# An antibody interface on a STAS domain

The antibody Fv described here covered a chemically mixed surface on a STAS domain-containing protein from the PVC group. A helical stretch offered nonpolar side chains, a strand offered backbone hydrogen bonds, and other parts of the site presented acidic loops, a lysine and a pair of histidines.

Target sequence: MYLFEIDKPNNSMHIMLADHFTEEEALELLEKCKARIEEVNPEYKILCDLTALETFEHPAKMIYRNIMDLFNATGAKKIIRLFSDPRQTFGMNIMSTFHYTDDVEIVSTDSLLHALKHLK

Starting Fv: VH: EVKLVESGGDLVKPGGSLKLSCAASGFKFSHRWMSWVRQTPDKRLEWVATIDNESRYIYYPDSVKGRFTISRDNAKNTLYLQMSSLKSEDTAMYYCARGLNPDDGYFYYWGQGTTVTVSS VL: DIELTQSPSSLTVTAGEKVTMSCKSSQSLLDRTIGENYLTWYQQKPGQPPKLLIYWASNRASGVPDRFTGSGSGRDFTLTISSVQAEDLAVYYCQNFKNGDLTFGAGTKLELK

In silico complex, binder last:
């Protein structure tokens, strides 16, 4: 399951992955990101809520990589990843083969308050 | 090109203290988690400490917890390791290291190392 | 702590031979959410820092020749060199990074006859 929203006042995209994230859902999410990328301005931020994610289907990984490539190419400034356990933020990279450019700041946190402070 | 240069290694007596530094260049230091890894004379590798971008998440193995303090100065692009209550088993080459992604638990970039010898 | 046992401790082979070395974990390194294993392989030549070879059990780092293959899952992992070259003389280490518990194996030393 996923949710996708644009928060124009904060110039941000909000993505939640929950329960079982499938190949079909990754394709849908990719198309939504492409279709709505113009609703954000350069140096936009992405909040990725992973607190309820149980499984990430293997075929979905390559499609999700294309979503991350889109974020790199379109000037994302910051990616905030929200986890349920702080130990899951260390060494845990869902996109094991994907590398953001050095200009993109990545924040991994178990604190919703900390995540929201990075969105402002 | 990413460059990590360690310094401050020395010969110290048991119970002594020493502060190591790692000068970083060629990347946005404030966007990266940084680690210390040591190699003992018998060639065993041991993880020593990890610190996140904001010094919010700091991790140590039990063997050094309470004796070693990792810190960073993002304005100076410098990582530190304050060592105290040094023991002979702390004798090692100390490497400054970082991963491919900001919060990786494995190390792609390594410095040349600095040698700490704890001996009477 | 997760313990890694590497075997054999040393190997002596002829250039061009296939080499296989093992890393066994005291606990499963499989992440159930993403289906990936928290295992890394390094190569270390004398006088140099370790060099990343394989991350997440099977992904070659940039610039690593395709003769190096990482495989395995759960508790049992293998590094294979399909045709050993002279420049492959090194010590090879596996590393666990599950749940922020970073531990290394003792290494496998590769030598040529």
């Amino acid at each position: 399951m996923y949710l996708f929203e644009i928060d124009k006042p904060n110039n941000s995209m909000h993505i939640m992955l929950a329960d079982h994230f499938t190949e079909e859902e990754a394709l849908e999410l990719l198309e939504k990101c492409k279709a709505r990328i113009e609703e954000v301005n350069p140096e936009y931020k992405i909040l990725c809520d992973l607190t309820a994610l149980e499984t990430f289907e293997h075929p979905a990984k390559m499609i999700y990589r294309n979503i991350m490539d889109l974020f790199n190419a379109t000037g994302a400034k910051k990616i905030i990843r929200l986890f349920s356990d702080p130990r899951q933020t260390f060494g845990m990279n869902i996109m094991s083969t994907f590398h953001y450019t050095d200009d993109v700041e990545i924040v991994s946190t178990d604190s919703l308050l900390h995540a929201l402070k990075h969105l402002k | 090109e990413v460059k990590l240069v360690e310094s401050g290694g020395d010969l110290v007596k048991p119970g002594g203290s020493l502060k190591l530094s790692c000068a970083a260049s060629g990347f946005k230091f404030s966007h990266r988690w940084m680690s210390w890894v040591r190699q003992t004379p018998d060639k065993r590798l041991e993880w020593v400490a990890t610190i996140d971008n904001e010094s919010r998440y700091i991790y140590y193995p039990d063997s050094v917890k309470g004796r070693f303090t990792i810190s960073r100065d993002n304005a100076k692009n410098t990582l530190y390791l304050q060592m105290s209550s040094l023991k002979s088993e702390d004798t090692a080459m100390y490497y400054c290291a970082r991963g491919l992604n900001p919060d990786d638990g494995y190390f792609y970039y390594w410095g040349q190392g600095t040698t700490v010898t704890v001996s009477s | 702590d997760i313990e890694l046992t590497q075997s054999p401790s040393s190997l002596t082979v002829t250039a061009g031979e296939k080499v296989t070395m093992s890393c066994k974990s005291s606990q499963s390194l499989l992440d159930r959410t993403i289906g990936e294993n928290y295992l890394t392989w390094y190569q270390q030549k004398p006088g140099q820092p370790p060099k990343l070879l394989i991350y997440w059990a099977s992904n070659r780092a940039s610039g690593v020749p395709d003769r190096f293959t990482g495989s395995g899952s759960g508790r049992d992992f293998t590094l294979t060199i399909s045709s050993v070259q002279a420049e492959d003389l090194a010590v090879y280490y596996c590393q666990n990074f599950k749940n922020g518990d970073l531990t290394f194996g003792a290494g496998t030393k590769l030598e040529l006859k």

Residues were numbered sequentially along each chain, with heavy and light denoting the antibody's chains. All structures were predicted, and each mutation's effect was inferred from those predictions rather than measured. Each design was compared with its parent, the best design up to that point, and its mutations were carried forward only if it ranked better.

## Charged and polar positions

The first design changed heavy glutamate 54 to serine and light glutamate 36 to glutamine, and predicted binding was greatly reduced. Heavy Glu54 had hydrogen bonded to target His114 and His118, whereas the shorter serine made no lasting contact. Light Gln36 still lay against target Lys61 but, being neutral, lost the salt bridge. Either loss could have been responsible.

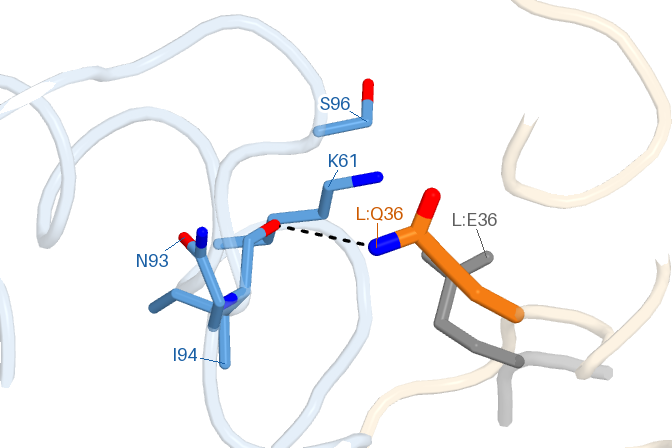
Light glutamate 36 (gray) to glutamine (orange), with target Lys61, Asn93, Ile94 and Ser96 in blue. Each close-up shows one of several predicted models, with close polar atoms joined by dashes; a bond that most other predictions lack is treated as absent in the text.

Mutating heavy lysine 28 to threonine and light aspartate 31 to asparagine improved the modelled interface, and this design became the parent. Threonine gave up a salt bridge to target Asp103 and only grazed Asp102, while light residue 31 lost a faint contact with target Met92. Elsewhere, heavy Asn101 gained a hydrogen bond to the backbone of target Met95. These contacts did not clearly explain the gain.

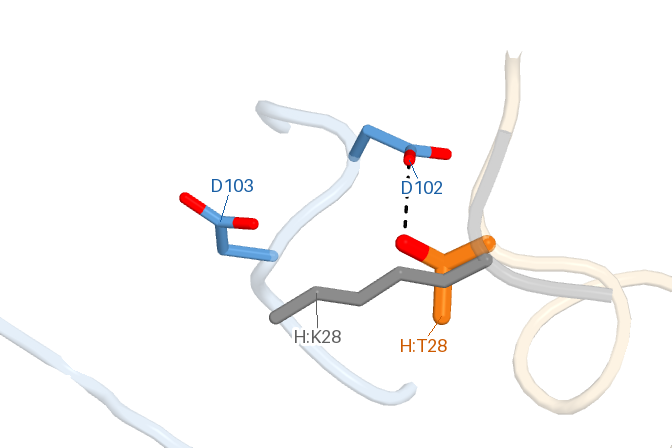
Heavy lysine 28 to threonine, beside target Asp102 and Asp103.

With light serine 62 to aspartate and light asparagine 99 to arginine, predicted binding was essentially unchanged. Light residue 62 had no steady partner in either form. Light Arg99 bonded to target Arg87 through its own backbone, which made no direct use of the new charge, and the bond from heavy Asn101 to target Met95 disappeared.

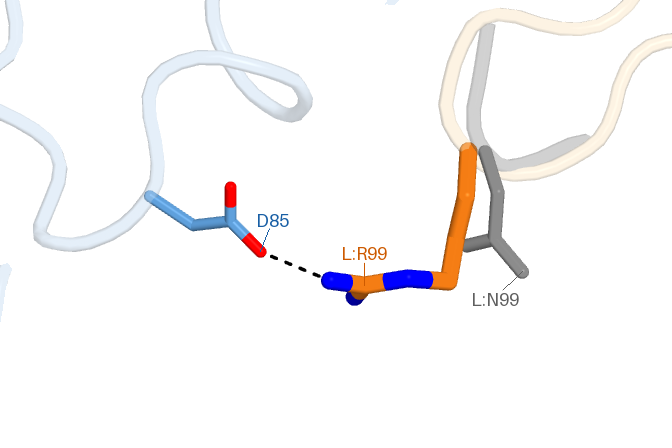
Light asparagine 99 to arginine, shown with target Asp85.

## The acidic loop and adjoining strand

The design combining heavy histidine 31 to arginine with heavy arginine 56 to glutamate ranked far worse. Heavy Arg31 kept the hydrogen bond to the backbone of target Asp102 and added one to that of Asp103, and heavy Glu56 still engaged target His114. However, heavy Asn53 and Asn101 lost their bonds to the target backbone at Ile106 and Met95, respectively. The cost may therefore have arisen away from the mutated residues.

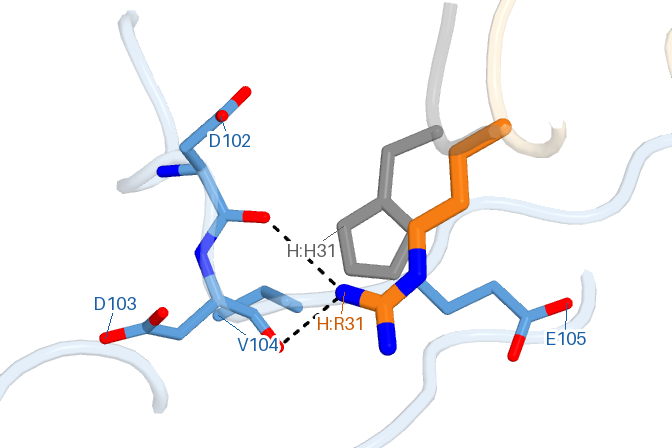
Heavy histidine 31 to arginine, with target Asp102 through Glu105.

Heavy threonine 28 to tyrosine, paired with heavy histidine 31 to serine, sharply reduced predicted binding. The tyrosine rested against target Asp102 and Asp103, but the serine lost histidine's bond to the Asp102 backbone and touched only target Glu105. Heavy Tyr57 also lost a hydrogen bond to target Thr109. Both replacements of heavy His31 had accompanied large declines, suggesting that histidine suited this spot, although neither was tested alone.

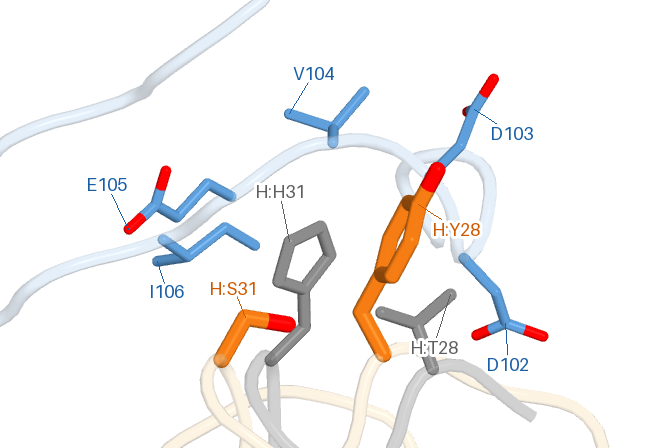
Heavy histidine 31 to serine and threonine 28 to tyrosine, with target Asp102 through Ile106.

A design carrying heavy asparagine 53 to glutamine and light isoleucine 34 to valine was predicted to bind better and became the parent. The longer amide preserved the hydrogen bond to the backbone of target Ile106. Light Val34 kept its backbone bond to target Lys61 and packed against target Ile94, as isoleucine had in the starting design. These conservative mutations may have refined the fit while preserving its chemistry.

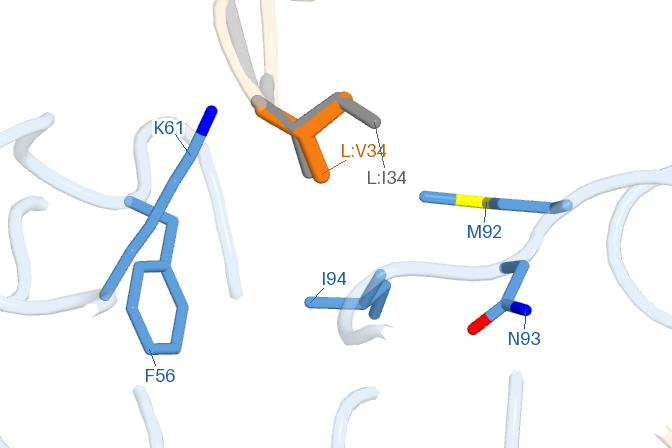
Light isoleucine 34 to valine, near target Phe56, Lys61, Met92 and Ile94.

Reverting heavy threonine 28 to lysine and light asparagine 31 to aspartate left predicted binding about the same, so the parent was kept. Lysine regained its salt bridge with target Asp103 but lacked threonine's backbone bond to target Asp102, and light Asp31 found no stable partner. The earlier advantage of threonine and asparagine apparently depended on the surrounding sequence.

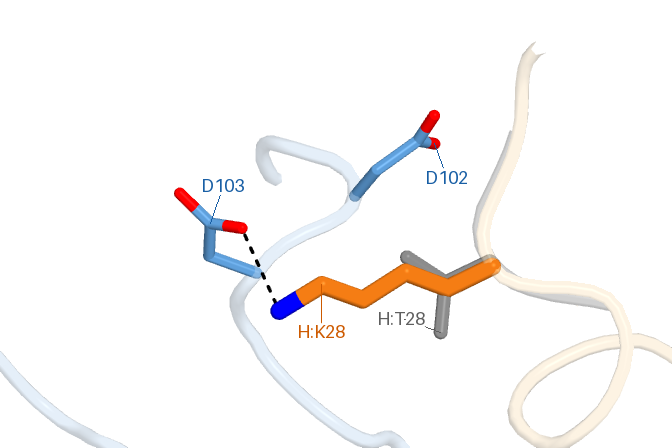
Heavy threonine 28 to lysine, beside target Asp102 and Asp103.

After mutation of heavy tryptophan 33 to tyrosine and heavy glutamine 53 to tyrosine, the modelled interface deteriorated severely. Heavy Tyr33 still met target Phe90 but no longer reached Thr89. Heavy Tyr53 retained the bond to the target strand and added packing against its Ile106 and Val107. The broad indole may have been missed, or a ring may have been too bulky beside the strand.

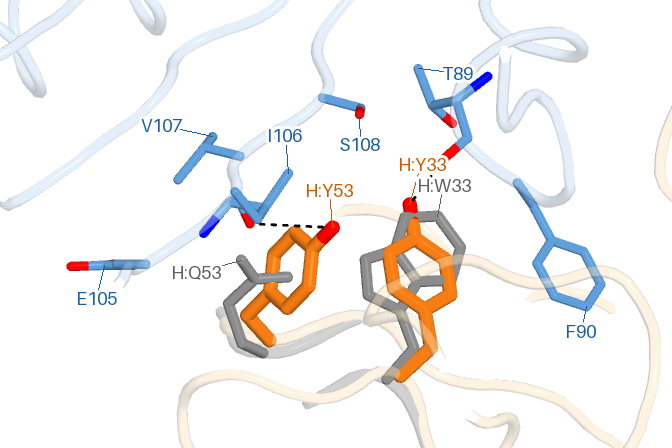
Heavy glutamine 53 to tyrosine and tryptophan 33 to tyrosine, with target Thr89, Phe90, Ile106 and Val107.

## The light chain loops and heavy CDR3

Heavy asparagine 101 to proline and light threonine 33 to isoleucine gave a design predicted to bind much worse. Proline lost the asparagine's hydrogen bonds to the backbone of target Thr97 and Phe98, and nearby heavy Asp103 lost its bond to target Ser108. Isoleucine stayed against target Leu53 but had no hydroxyl to bond with the backbone of target Glu54. Both mutations thus removed polar groups that had paired with the target's main chain.

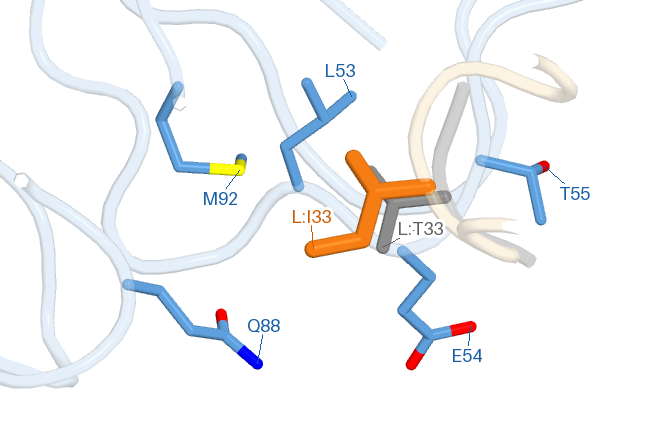
Light threonine 33 to isoleucine, with target Leu53, Glu54, Thr55 and Met92.

Changing light glutamate 36 to valine and light phenylalanine 97 to leucine reduced predicted binding. Valine could not form the salt bridge with target Lys61. Leucine met target Phe90 instead of Gly91, while heavy Thr50 lost contact with Phe90. Both designs that neutralized light Glu36 had ranked worse, consistent with a useful role for its charge.

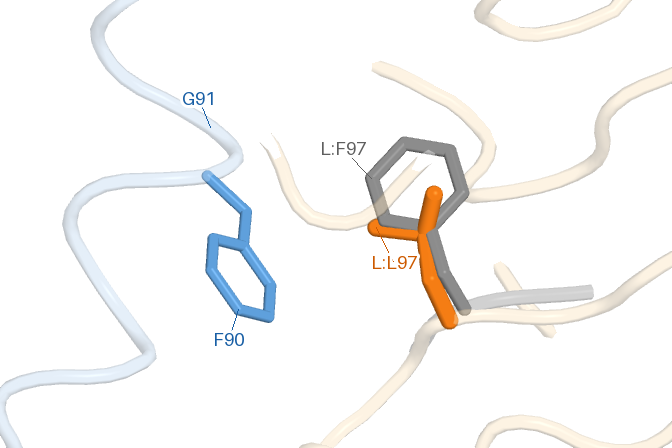
Light phenylalanine 97 to leucine, beside target Phe90 and Gly91.

The design with heavy asparagine 101 to glycine and light glycine 35 to glutamine ranked level with the parent. The glutamine merely brushed target Phe56 and His58. Heavy Gly101 gave up the bonds to target Thr97 and Phe98, just as proline had, so those bonds appeared dispensable. The earlier decline more likely reflected proline's backbone constraint or the loss of light Thr33.

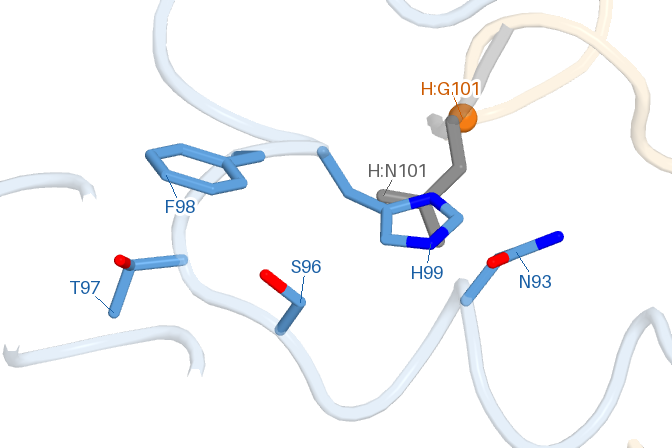
Heavy asparagine 101 to glycine, with target Asn93, Thr97, Phe98 and His99.

Heavy asparagine 101 to tyrosine, together with light valine 34 to phenylalanine, made no appreciable difference to predicted binding. Tyrosine lay against target Thr97 without the former hydrogen bonds. Phenylalanine exchanged contact with target Ile94 for Leu53, Phe56, Gly91 and Met92, while heavy chain contacts shifted around target Arg87. Broader packing brought no net benefit, and the parent remained.

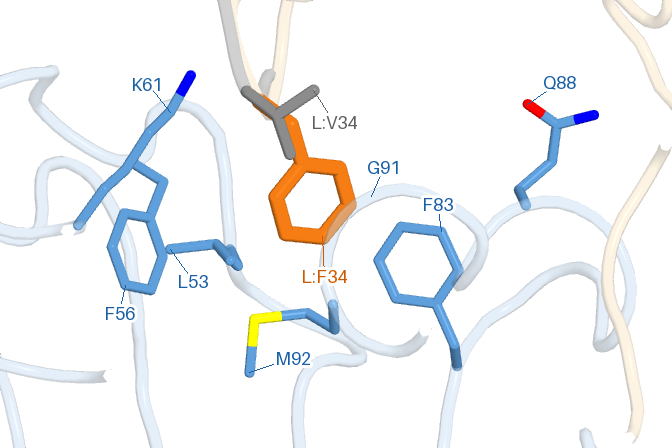
Light valine 34 to phenylalanine, among target Leu53, Phe56, Lys61, Gly91 and Met92.

## The helical patch and the histidine pair

With heavy arginine 32 to tyrosine and light tryptophan 56 to glycine, predicted binding improved, and both mutations were carried forward. Tyrosine replaced a salt bridge to target Asp102 with a hydrogen bond. Glycine lost the tryptophan's packing against target Asn93 and Met95 and only skimmed Ile94. Meanwhile, heavy Trp33 traded target Thr89 for Pro86 and Arg87. Removing a bulky ring may have let the surfaces settle differently, but the two mutations' contributions could not be separated.

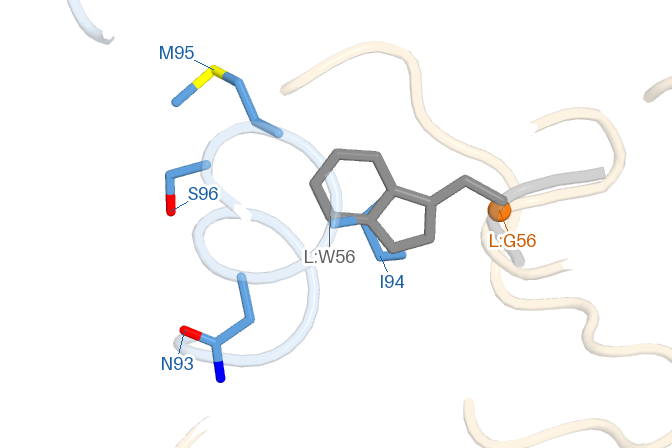
Light tryptophan 56 to glycine, with target Asn93 through Ser96.

Mutation of heavy leucine 100 to tyrosine and light tyrosine 38 to valine produced a design that ranked worse. Heavy residue 100 made no persistent target contact before or after. Light Tyr38, however, had covered target Phe90, Gly91 and Ile94 and bonded to the Gly91 backbone. Valine reached only Ile94, making the light chain mutation the likelier cause.

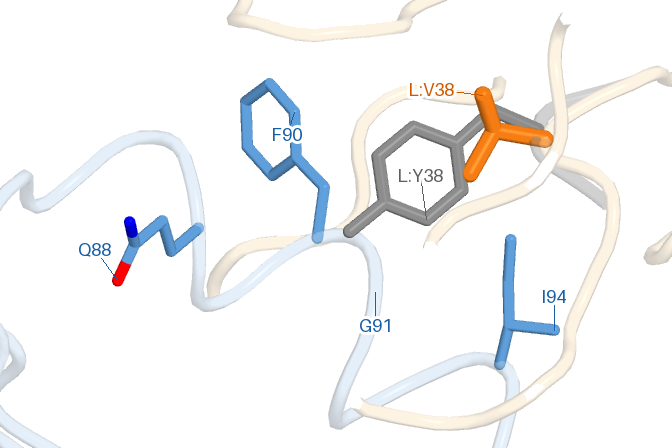
Light tyrosine 38 to valine, with target Gln88, Phe90, Gly91 and Ile94.

When heavy glutamate 54 to glycine was combined with heavy arginine 56 to serine, the modelled interface deteriorated. Glycine lost the hydrogen bonds to target His114 and His118, and serine lost those to target Ser111 and His114. As in the first design, short side chains seemed unable to reach the histidines effectively.

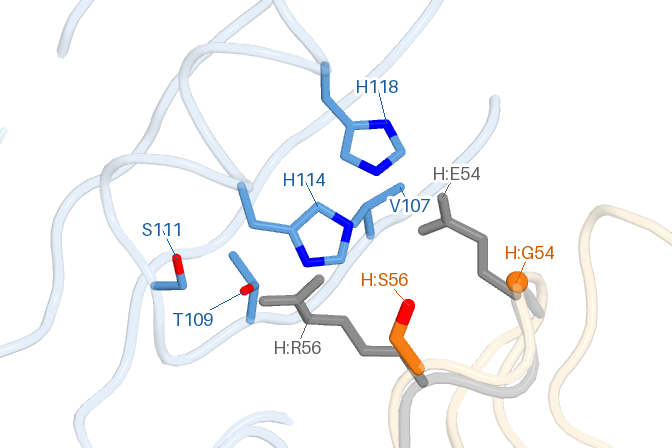
Heavy arginine 56 to serine and glutamate 54 to glycine, with target Ser111, His114 and His118.

Heavy tyrosine 106 to histidine and light tyrosine 38 to lysine together reduced predicted binding greatly. The heavy mutation removed only a glancing contact with target Ile94. Light Lys38 kept the hydrogen bond to the backbone of target Gly91 but lost the ring's packing against Phe90, Gly91 and Ile94. The bond alone was apparently insufficient, and a charge beside this nonpolar patch may have added a penalty.

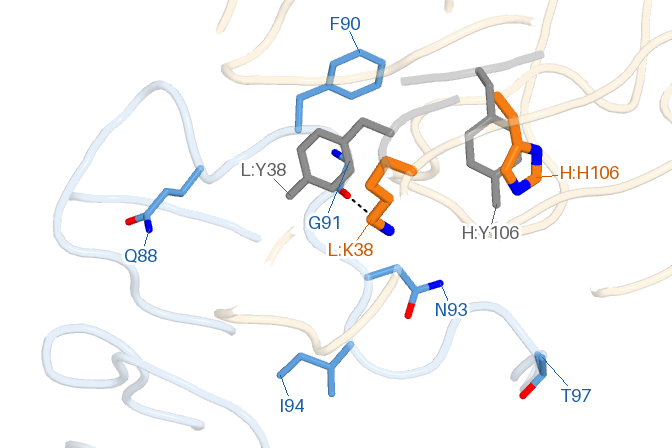
Light tyrosine 38 to lysine and heavy tyrosine 106 to histidine, with target Phe90, Gly91, Asn93 and Ile94.

## The whole interface

The best design combined heavy lysine 28 to threonine, arginine 32 to tyrosine and asparagine 53 to glutamine with light aspartate 31 to asparagine, isoleucine 34 to valine and tryptophan 56 to glycine. It ranked far better than the starting Fv, and its interface was predicted with confidence.

Final Fv: VH: EVKLVESGGDLVKPGGSLKLSCAASGFTFSHYWMSWVRQTPDKRLEWVATIDQESRYIYYPDSVKGRFTISRDNAKNTLYLQMSSLKSEDTAMYYCARGLNPDDGYFYYWGQGTTVTVSS VL: DIELTQSPSSLTVTAGEKVTMSCKSSQSLLNRTVGENYLTWYQQKPGQPPKLLIYGASNRASGVPDRFTGSGSGRDFTLTISSVQAEDLAVYYCQNFKNGDLTFGAGTKLELK

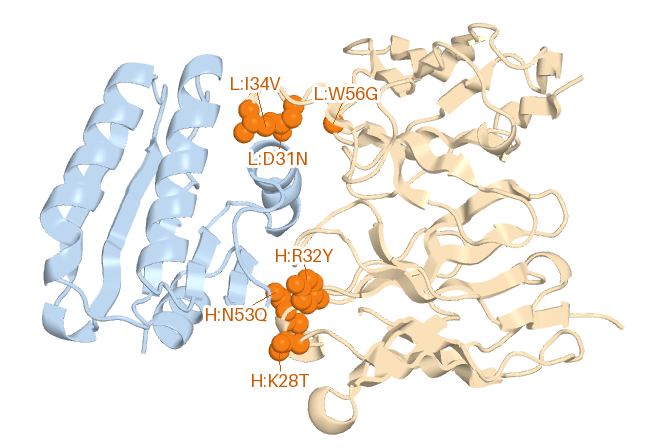
The final complex, with the target in pale blue, the Fv in pale orange and the mutated side chains as orange spheres.

Because mutations came in pairs, preferences at single positions remained inferences. Over the target's helical stretch from Pro86 to Ile94, the predictions favored aromatic side chains at heavy Trp33, light Tyr38 and light Phe97. They also favored polar partners of suitable reach: heavy Glu54 and Arg56 for the target histidines, light Glu36 for target Lys61, and heavy His31, heavy Gln53 and light Thr33 for the target backbone. Heavy Tyr57 and Asp103 made extensive hydrogen bonds but were never varied.

The target's acidic loop did not appear to need positive partners, since neutral heavy Thr28 and Tyr32 served there, and glycine sufficed at light position 56. The predictions weighed against shortening the side chains that met the histidines, neutralizing light Glu36, replacing heavy His31, or removing the ring of light Tyr38. They gave no support to adding bulk simply to make more contacts.